The target is NAD(P)H-dependent glycerol-3-phosphate dehydrogenase from Coriobacteriales.

Target sequence, possibly a single domain of the enzyme: MKIAVIGAGSWGTAISGVAAVRAEDVVLWSHDEPVPAGINEHHTNPLYLTDYILPDNVRSTGDFHEALDGADGVIIVVPSPFIRSTIHAAASEFAPDVPVLVLTKGIEPGTGKLMTEVVEEEIGNPSRIAALSGPNHAEEICRGTLAAAVIASEHPGVVEFFKNLLISPNFRLYASSDVVGIETCGAVKNVIAIVCGIAAGSGYGDNTLALIMTRGLAEISRIVCARGGDPMT

Starting nanobody (VHH), numbered sequentially rather than by an antibody scheme: DVQLVESGGGVVQPGGSLRLSCVASGYTVSNGFHGWYRQAPGKEREKVAHIFPGGFTKYADSAKGRFTISRDESKNTVYLQMNSLRPEDTAAYYCRARLVRNADLYWGQGTLVTVSS

Predicted structure:
Amino acid sequence: MKIAVIGAGSWGTAISGVAAVRAEDVVLWSHDEPVPAGINEHHTNPLYLTDYILPDNVRSTGDFHEALDGADGVIIVVPSPFIRSTIHAAASEFAPDVPVLVLTKGIEPGTGKLMTEVVEEEIGNPSRIAALSGPNHAEEICRGTLAAAVIASEHPGVVEFFKNLLISPNFRLYASSDVVGIETCGAVKNVIAIVCGIAAGSGYGDNTLALIMTRGLAEISRIVCARGGDPMT
Amino acid sequence: DVQLVESGGGVVQPGGSLRLSCVASGYTVSNGFHGWYRQAPGKEREKVAHIFPGGFTKYADSAKGRFTISRDESKNTVYLQMNSLRPEDTAAYYCRARLVRNADLYWGQGTLVTVSS
């Protein structure tokens, strides 16, 4: 199984390492010329997460064809100002029904469109597209700190694909059908942190507590690690 | 213990059909990344078809439109339905699984398919 990751920032680098556990090959596409050389020769991204050693089955390229050819799944994590132009340039390289996960946060300037809406317009077929919203910092995954994320799509198949690809002991993944709610809440990380603080002094219902627990576990784990505690507590 | 046991291979005439079965034990087939591979004499082992969690399938160009991969959770079995068989489909066919729970990789022992008149 080959996984393509489009975007070689901190999140793209971290998620490549997560996917590499179950994928045979992971190809990380980068716009930045130093990145393929650093990853291919030294298993490190010279620009982002520079202390993280990538698995041997992660490689990098600046060529969309090389990244996307034969890919069984695609993860998109380019910055929101560039997502439309980047995916537009790569659109013909996407297999028609390949499952796609969008990690990019934000709203398209000028149109107000969600990141999954932008991607759907460029490559089609919403049934193969999911969004992921998770912790603010890619370092949480790389340190083995307990982290949580939500994978959202109205189509359960694409959620199942990426949930089973990315799940690990330290990375808890929850399914949701509410793509609009997950993406529209532009600071899901900040909303969970705020709601955790409120919930400590209040008695919110079970549905609200489930959302809080998803984000609150990530924040509690960070506090425990900062004090020298076991991240699995 | 995890095991994969292939069956359903045999000798068939060109244009014929076979259904290969891969019975899994030690895990549930919905919790794995499955594929069928083949190796003809003197050639490298090649992908034929994959089925992934969520029901996503992918086929080699040589298999597309003729072969169908599927799974049956009630029988804990992955199938390869091979139609319109050609002499170049003659190979040993292997089932492969990568498990979700621990990422371990398993192969079956293989089943021989011969397409000849």

All structures and statements about binding below come from computation, and none from experiment.

## Candidate 1: Gly54→Asn

Gly54, in the binder's CDR2 loop, only grazes target Gly157, Glu160 and Phe161. With Asn in its place, predicted affinity falls sharply, and the starting design remains the parent, the best design so far. No reliable binding pose emerges. A likely reason is that the loop passes too close to the target helix to accommodate a side chain here.

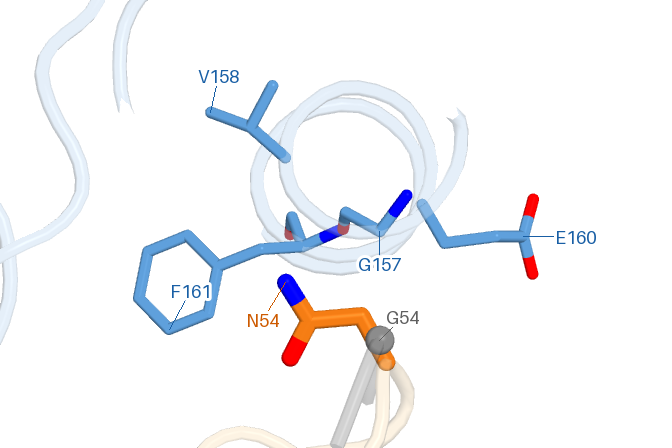
Gly54→Asn laid onto the parent's pose, with the old residue in gray, the new one in orange and target Gly157, Val158, Glu160 and Phe161 in blue. Each close-up shows one of several predicted models, with close polar atoms joined by dashes; the text goes by what most predictions agree on, which may be fewer bonds.

## Candidate 2: Phe33→Ser

This substitution removes a CDR1 aromatic ring that rests against target Met1, Arg22, Asn164 and Leu165. Predicted affinity falls far below the parent's, so Phe33 stays. The complex cannot be modelled with confidence, presumably because a small, polar serine leaves bare the surface that the ring covers.

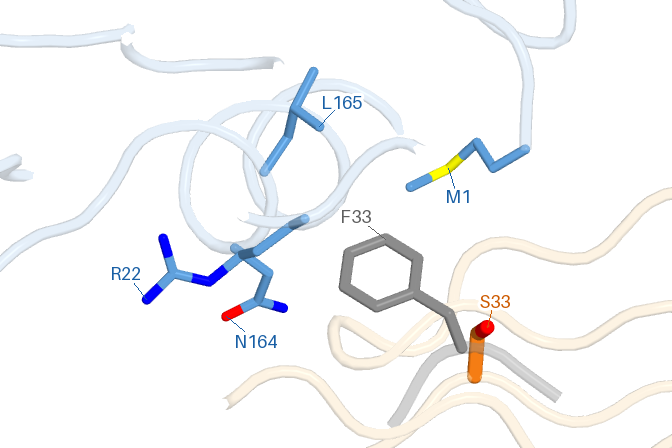
Phe33→Ser beside target Met1, Arg22, Asn164 and Leu165.

## Candidate 3: Arg98→Thr

Arg98 in CDR3 lies against target Arg22, hydrogen-bonds to its backbone and forms a salt bridge with target Glu24. Replacing it with Thr brings a large fall in predicted affinity, and the parent stands. The candidate's placement is uncertain. Threonine is uncharged, which rules out the salt bridge, and is probably too short to reach the target backbone.

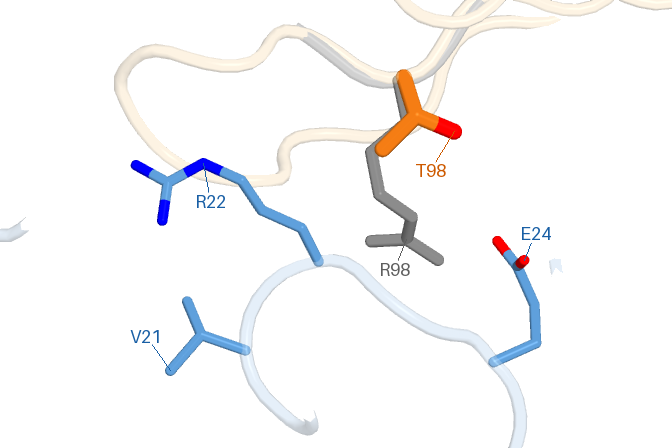
Arg98→Thr laid onto the parent's pose, with target Val21, Arg22 and Glu24.

## Candidate 4: Pro53→Tyr

Tyrosine replaces a CDR2 proline that sits against target Glu160 and Asn164. Predicted affinity falls steeply, and the substitution is dropped. There is no dependable pose to inspect, but the large ring may crowd the target helix, and losing proline's backbone constraint may loosen the loop.

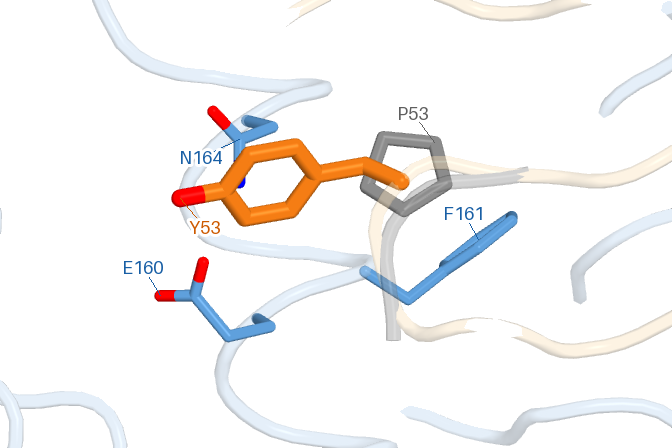
Pro53→Tyr laid onto the parent's pose, with target Glu160, Phe161 and Asn164.

## Candidate 5: Leu99→Ile

Leu99 in CDR3 makes only glancing contact with target Arg22. On exchange for its isomer Ile, predicted affinity falls, so Leu99 is retained. Ile99 brushes the same arginine just as lightly, and the contacts do not explain the difference.

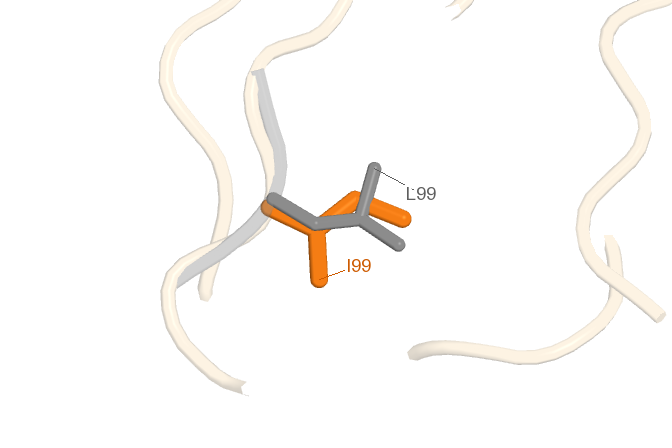
Leu99→Ile, with no target residue near enough to be drawn.

## Candidate 6: Phe56→Tyr

This candidate adds a hydroxyl to the ring of CDR2 Phe56, which nestles among target Pro99, Gly157, Val158 and Phe161. The result is a sharp fall in predicted affinity, leaving the parent in place. No pose is predicted with confidence. The patch is largely nonpolar, so the hydroxyl may lack either room or a hydrogen-bonding partner to offset its removal from water.

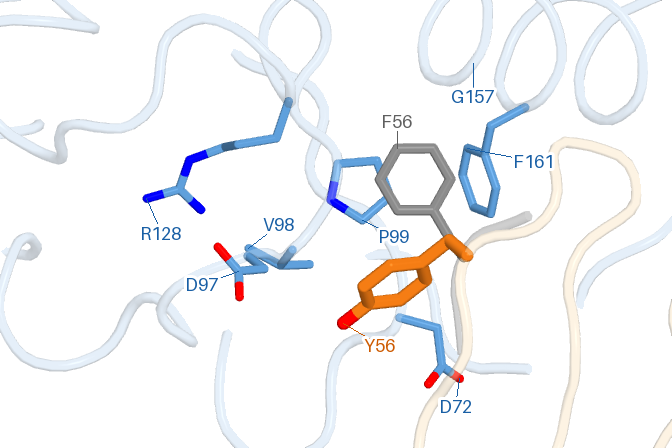
Phe56→Tyr laid onto the parent's pose, with target residues including Asp97, Pro99, Gly157 and Phe161.

## Candidate 7: Ala103→Leu

The methyl group of Ala103, in CDR3, touches target Val21. When it is enlarged to Leu, predicted affinity falls a long way, and Ala103 is kept. The binder has no well-defined position on the target. Although leucine suits valine chemically, the space here may admit only a small side chain.

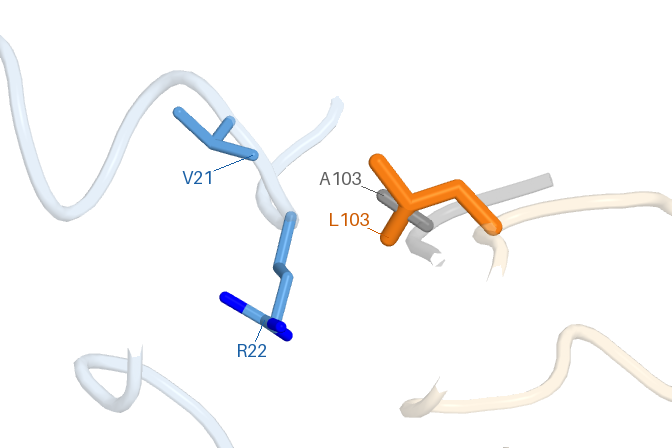
Ala103→Leu near target Val21 and Arg22.

## Candidate 8: Phe56→Met

A flexible, nonpolar side chain replaces the CDR2 ring that contacts target Pro99, Gly157, Val158 and Phe161. Predicted affinity falls, and the parent is unchanged. Met56 keeps the other partners but loses target Phe161. Its hydrophobicity may explain why it fares better than Tyr, while the missing contact between aromatic rings probably accounts for the shortfall against Phe.

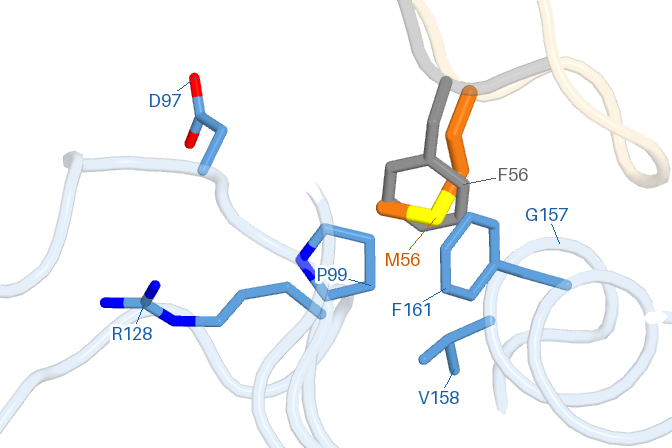
Phe56→Met among target residues including Pro99, Gly157, Val158 and Phe161.

## Candidate 9: Lys58→Arg

Lys58 in CDR2 hydrogen-bonds to the backbone of target Gly70 and Ala71 and pairs with the negative charge of target Asp72. With Arg, predicted affinity rises, and this candidate becomes the parent. Arg58 retains the salt bridge and the bond to Ala71, but not the bond to Gly70. Its broad guanidinium group may fit this target loop better, although no added contact accounts for the gain.

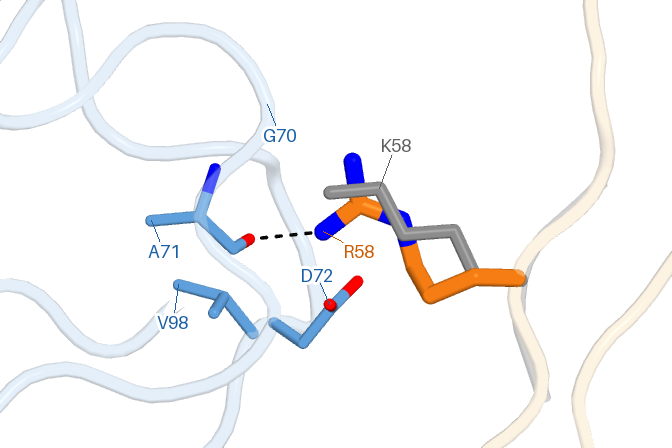
Lys58→Arg with target Gly70, Ala71, Asp72 and Val98.

## Candidate 10: Ala103→Met

In the parent now carrying Arg58, Met replaces the CDR3 alanine that touches target Val21. A steep fall in predicted affinity follows, and the substitution is discarded. No trustworthy pose is obtained. Unbranched Met fares as poorly as branched Leu, which suggests a limit on size more than on shape.

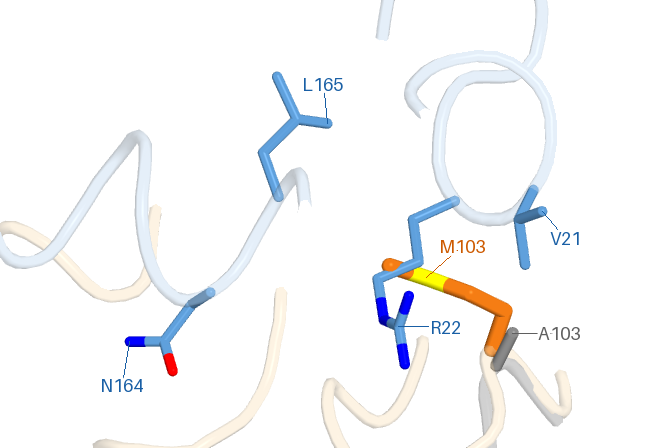
Ala103→Met laid onto the parent's pose, with target Val21, Arg22, Asn164 and Leu165.

## Candidate 11: Gly54→Phe

An aromatic ring is introduced at the CDR2 glycine that skims target Gly157, Glu160 and Phe161. Predicted affinity falls sharply, so Gly54 remains. The binding geometry is unresolved. Since polar Asn and nonpolar Phe have the same effect, the position probably depends on glycine's small size or on a backbone conformation that other residues adopt with difficulty.

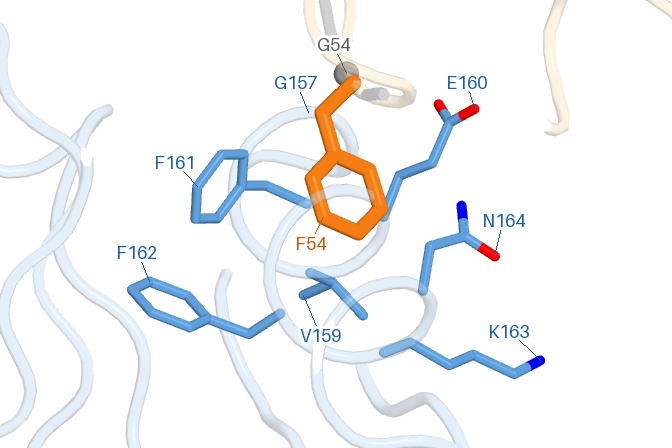
Gly54→Phe laid onto the parent's pose, with target residues including Gly157, Glu160, Phe161 and Asn164.

## Candidate 12: Phe52→Asn

Phe52 in CDR2 lies against target Met1, Asp72 and Phe161. Substituting the smaller, polar Asn makes predicted affinity fall, and the parent is retained. The binder is modelled in a different pose, where Asn52 hydrogen-bonds to the backbone of target Ala20 and Ala23. The shift suggests that nonpolar contact with Met1 and Phe161 helps hold the original arrangement.

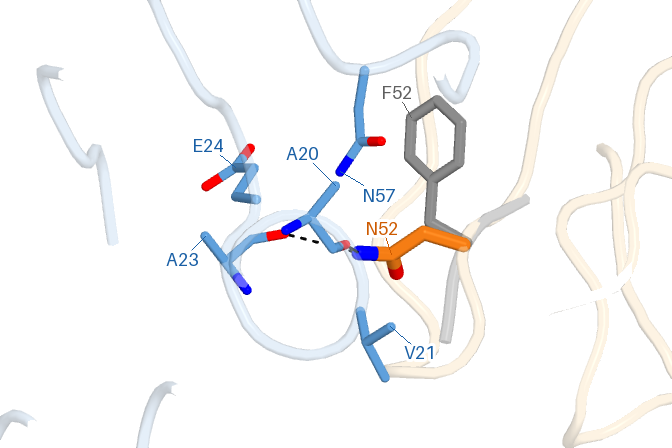
Phe52→Asn with the parent laid onto the candidate's pose, showing target Ala20, Val21, Ala23, Glu24 and Asn57.

## Candidate 13: Phe52→Leu

The same CDR2 ring, in contact with target Met1, Asp72 and Phe161, is replaced by the smaller, nonpolar Leu. Predicted affinity rises, and Leu52 is carried forward with Arg58 in the new parent.

Leu52 still meets target Met1 and Phe161 but no longer Asp72. Binder His50 gains a hydrogen bond to that aspartate, and binder Arg58 now rests against target Gly70 and bonds to its backbone. Binder Phe33 loses contact with target Leu165. Leucine plausibly preserves the useful hydrophobic contacts while making room for polar partners around Asp72.

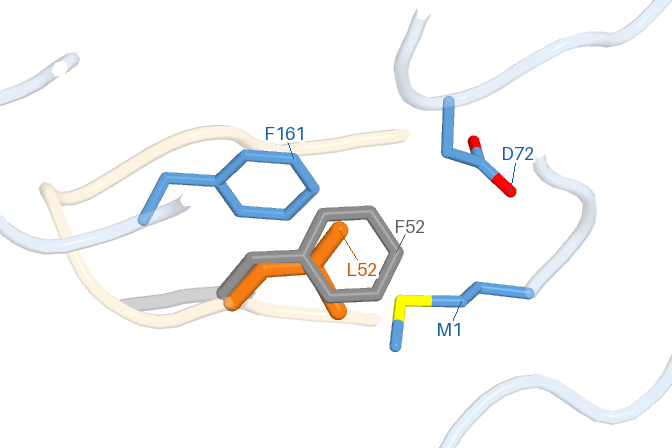
Phe52→Leu with target Met1, Asp72 and Phe161.

## Candidate 14: Val100→Ile

Val100 in CDR3 hydrogen-bonds through its own backbone to target Arg22 and leans on target Asn164. Predicted affinity falls when it is lengthened to Ile, so Val100 stays. Ile100 makes the same contacts, leaving the loss without an evident cause.

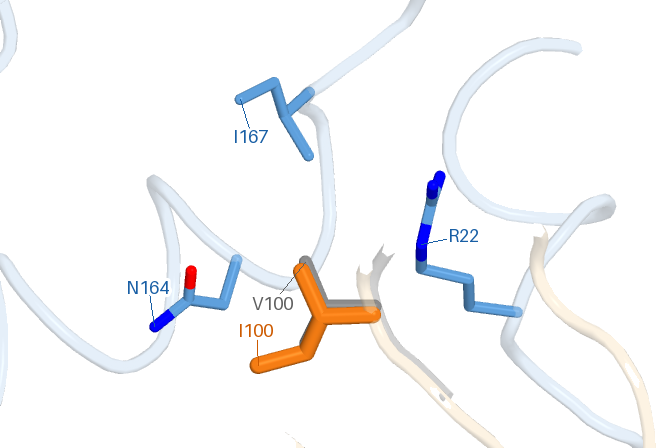
Val100→Ile beside target Arg22, Asn164 and Ile167.

## Candidate 15: Pro53→His

In the current parent, CDR2 Pro53 contacts target Glu160, Phe161 and Asn164. Histidine here produces a fall in predicted affinity and is not adopted. His53 keeps Glu160 and Asn164 but loses Phe161. The backbone of binder Gly54 gains a hydrogen bond to target Glu160, whereas binder framework residue Arg71 loses its salt bridge to that glutamate and binder Phe56 parts from target Gly157. As with Tyr, a larger residue lacking proline's constraint may disturb how the loop sits on the helix.

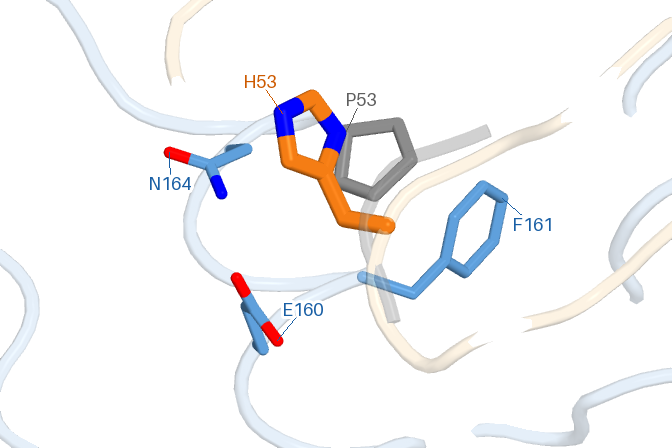
Pro53→His with target Glu160, Phe161 and Asn164.

## Candidate 16: Arg58→Lys

This substitution restores the original CDR2 lysine, now alongside Leu52. The parent's Arg58 hydrogen-bonds to the backbone of target Gly70 and Ala71, lies against Gly70 and Asp72, and forms a salt bridge with Asp72. Predicted affinity is essentially unchanged, and the parent keeps Arg58.

Lys58 holds only the salt bridge and the bond to Gly70, and binder His50 loses its hydrogen bond to target Asp72. The positive charge thus seems to matter most, and arginine's earlier advantage may depend on the residue at binder position 52.

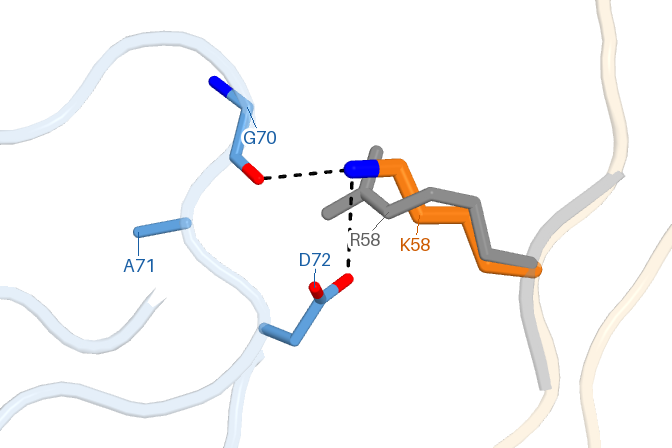
Arg58→Lys with target Gly70, Ala71 and Asp72.

## Candidate 17: Phe56→Ala

The CDR2 side chain spanning target Pro99, Gly157, Val158 and Phe161 is cut back to a methyl group. Predicted affinity falls by a wide margin, and Phe56 is retained. The binder adopts another pose, with Ala56 against target Glu24. Together with the Tyr and Met candidates, this suggests that the original pose relies on a sizeable, wholly nonpolar side chain here.

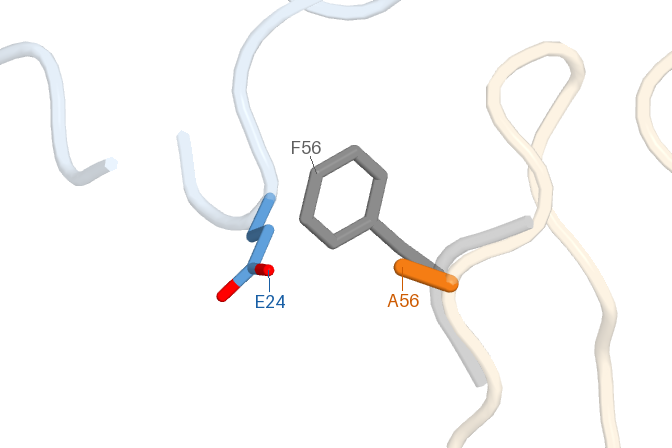
Phe56→Ala with the parent laid onto the candidate's pose, showing target Glu24.

## Final design and target preferences

The best design is candidate 13, which carries Phe52→Leu/Lys58→Arg and has a far higher predicted affinity than the starting nanobody. Its interface is modelled with confidence.

Final sequence: DVQLVESGGGVVQPGGSLRLSCVASGYTVSNGFHGWYRQAPGKEREKVAHILPGGFTRYADSAKGRFTISRDESKNTVYLQMNSLRPEDTAAYYCRARLVRNADLYWGQGTLVTVSS

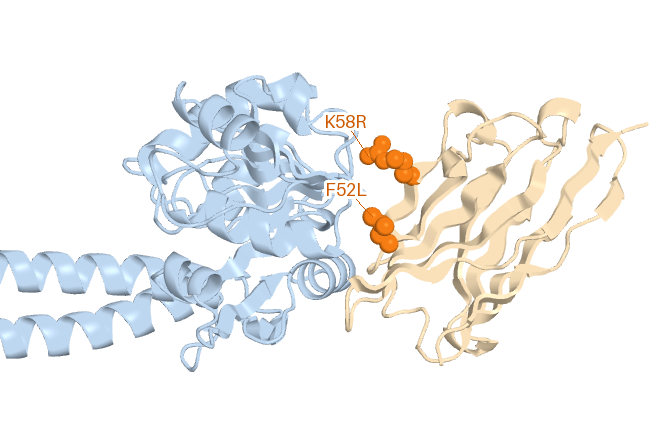
The whole final complex, with the target in pale blue, the binder in pale orange and the substituted side chains Leu52 and Arg58 as orange spheres.

The predictions favor a binder with closely fitted nonpolar side chains flanked by positive charges. In the nonpolar part, binder Phe56 covers target Pro99, Gly157, Val158 and Phe161, Leu52 meets target Met1 and Phe161, and Phe33 lies across target Met1, Arg22 and Asn164. Of the residues tried, Phe is preferred at positions 33 and 56, and the smaller Leu at 52.

The target's acidic residues at this site are matched by basic partners. Target Asp72 pairs with binder Arg58, for which Lys serves about equally well alongside Leu52, and also hydrogen-bonds to binder His50 in the final design. Target Glu24 pairs with binder Arg96 and Arg98, and target Glu160 with binder Arg71. The roles of His50, Arg71 and Arg96 rest on modelled contacts alone, since none is substituted.

The predictions also favor keeping binder Pro53, Gly54 and Ala103, where every larger residue tried does worse, and keeping Leu99 and Val100 over Ile. They argue against a hydroxyl or a smaller side chain at 56, polar replacements such as Ser at 33 or Asn at 52, and the loss of the long, positively charged side chain at 98.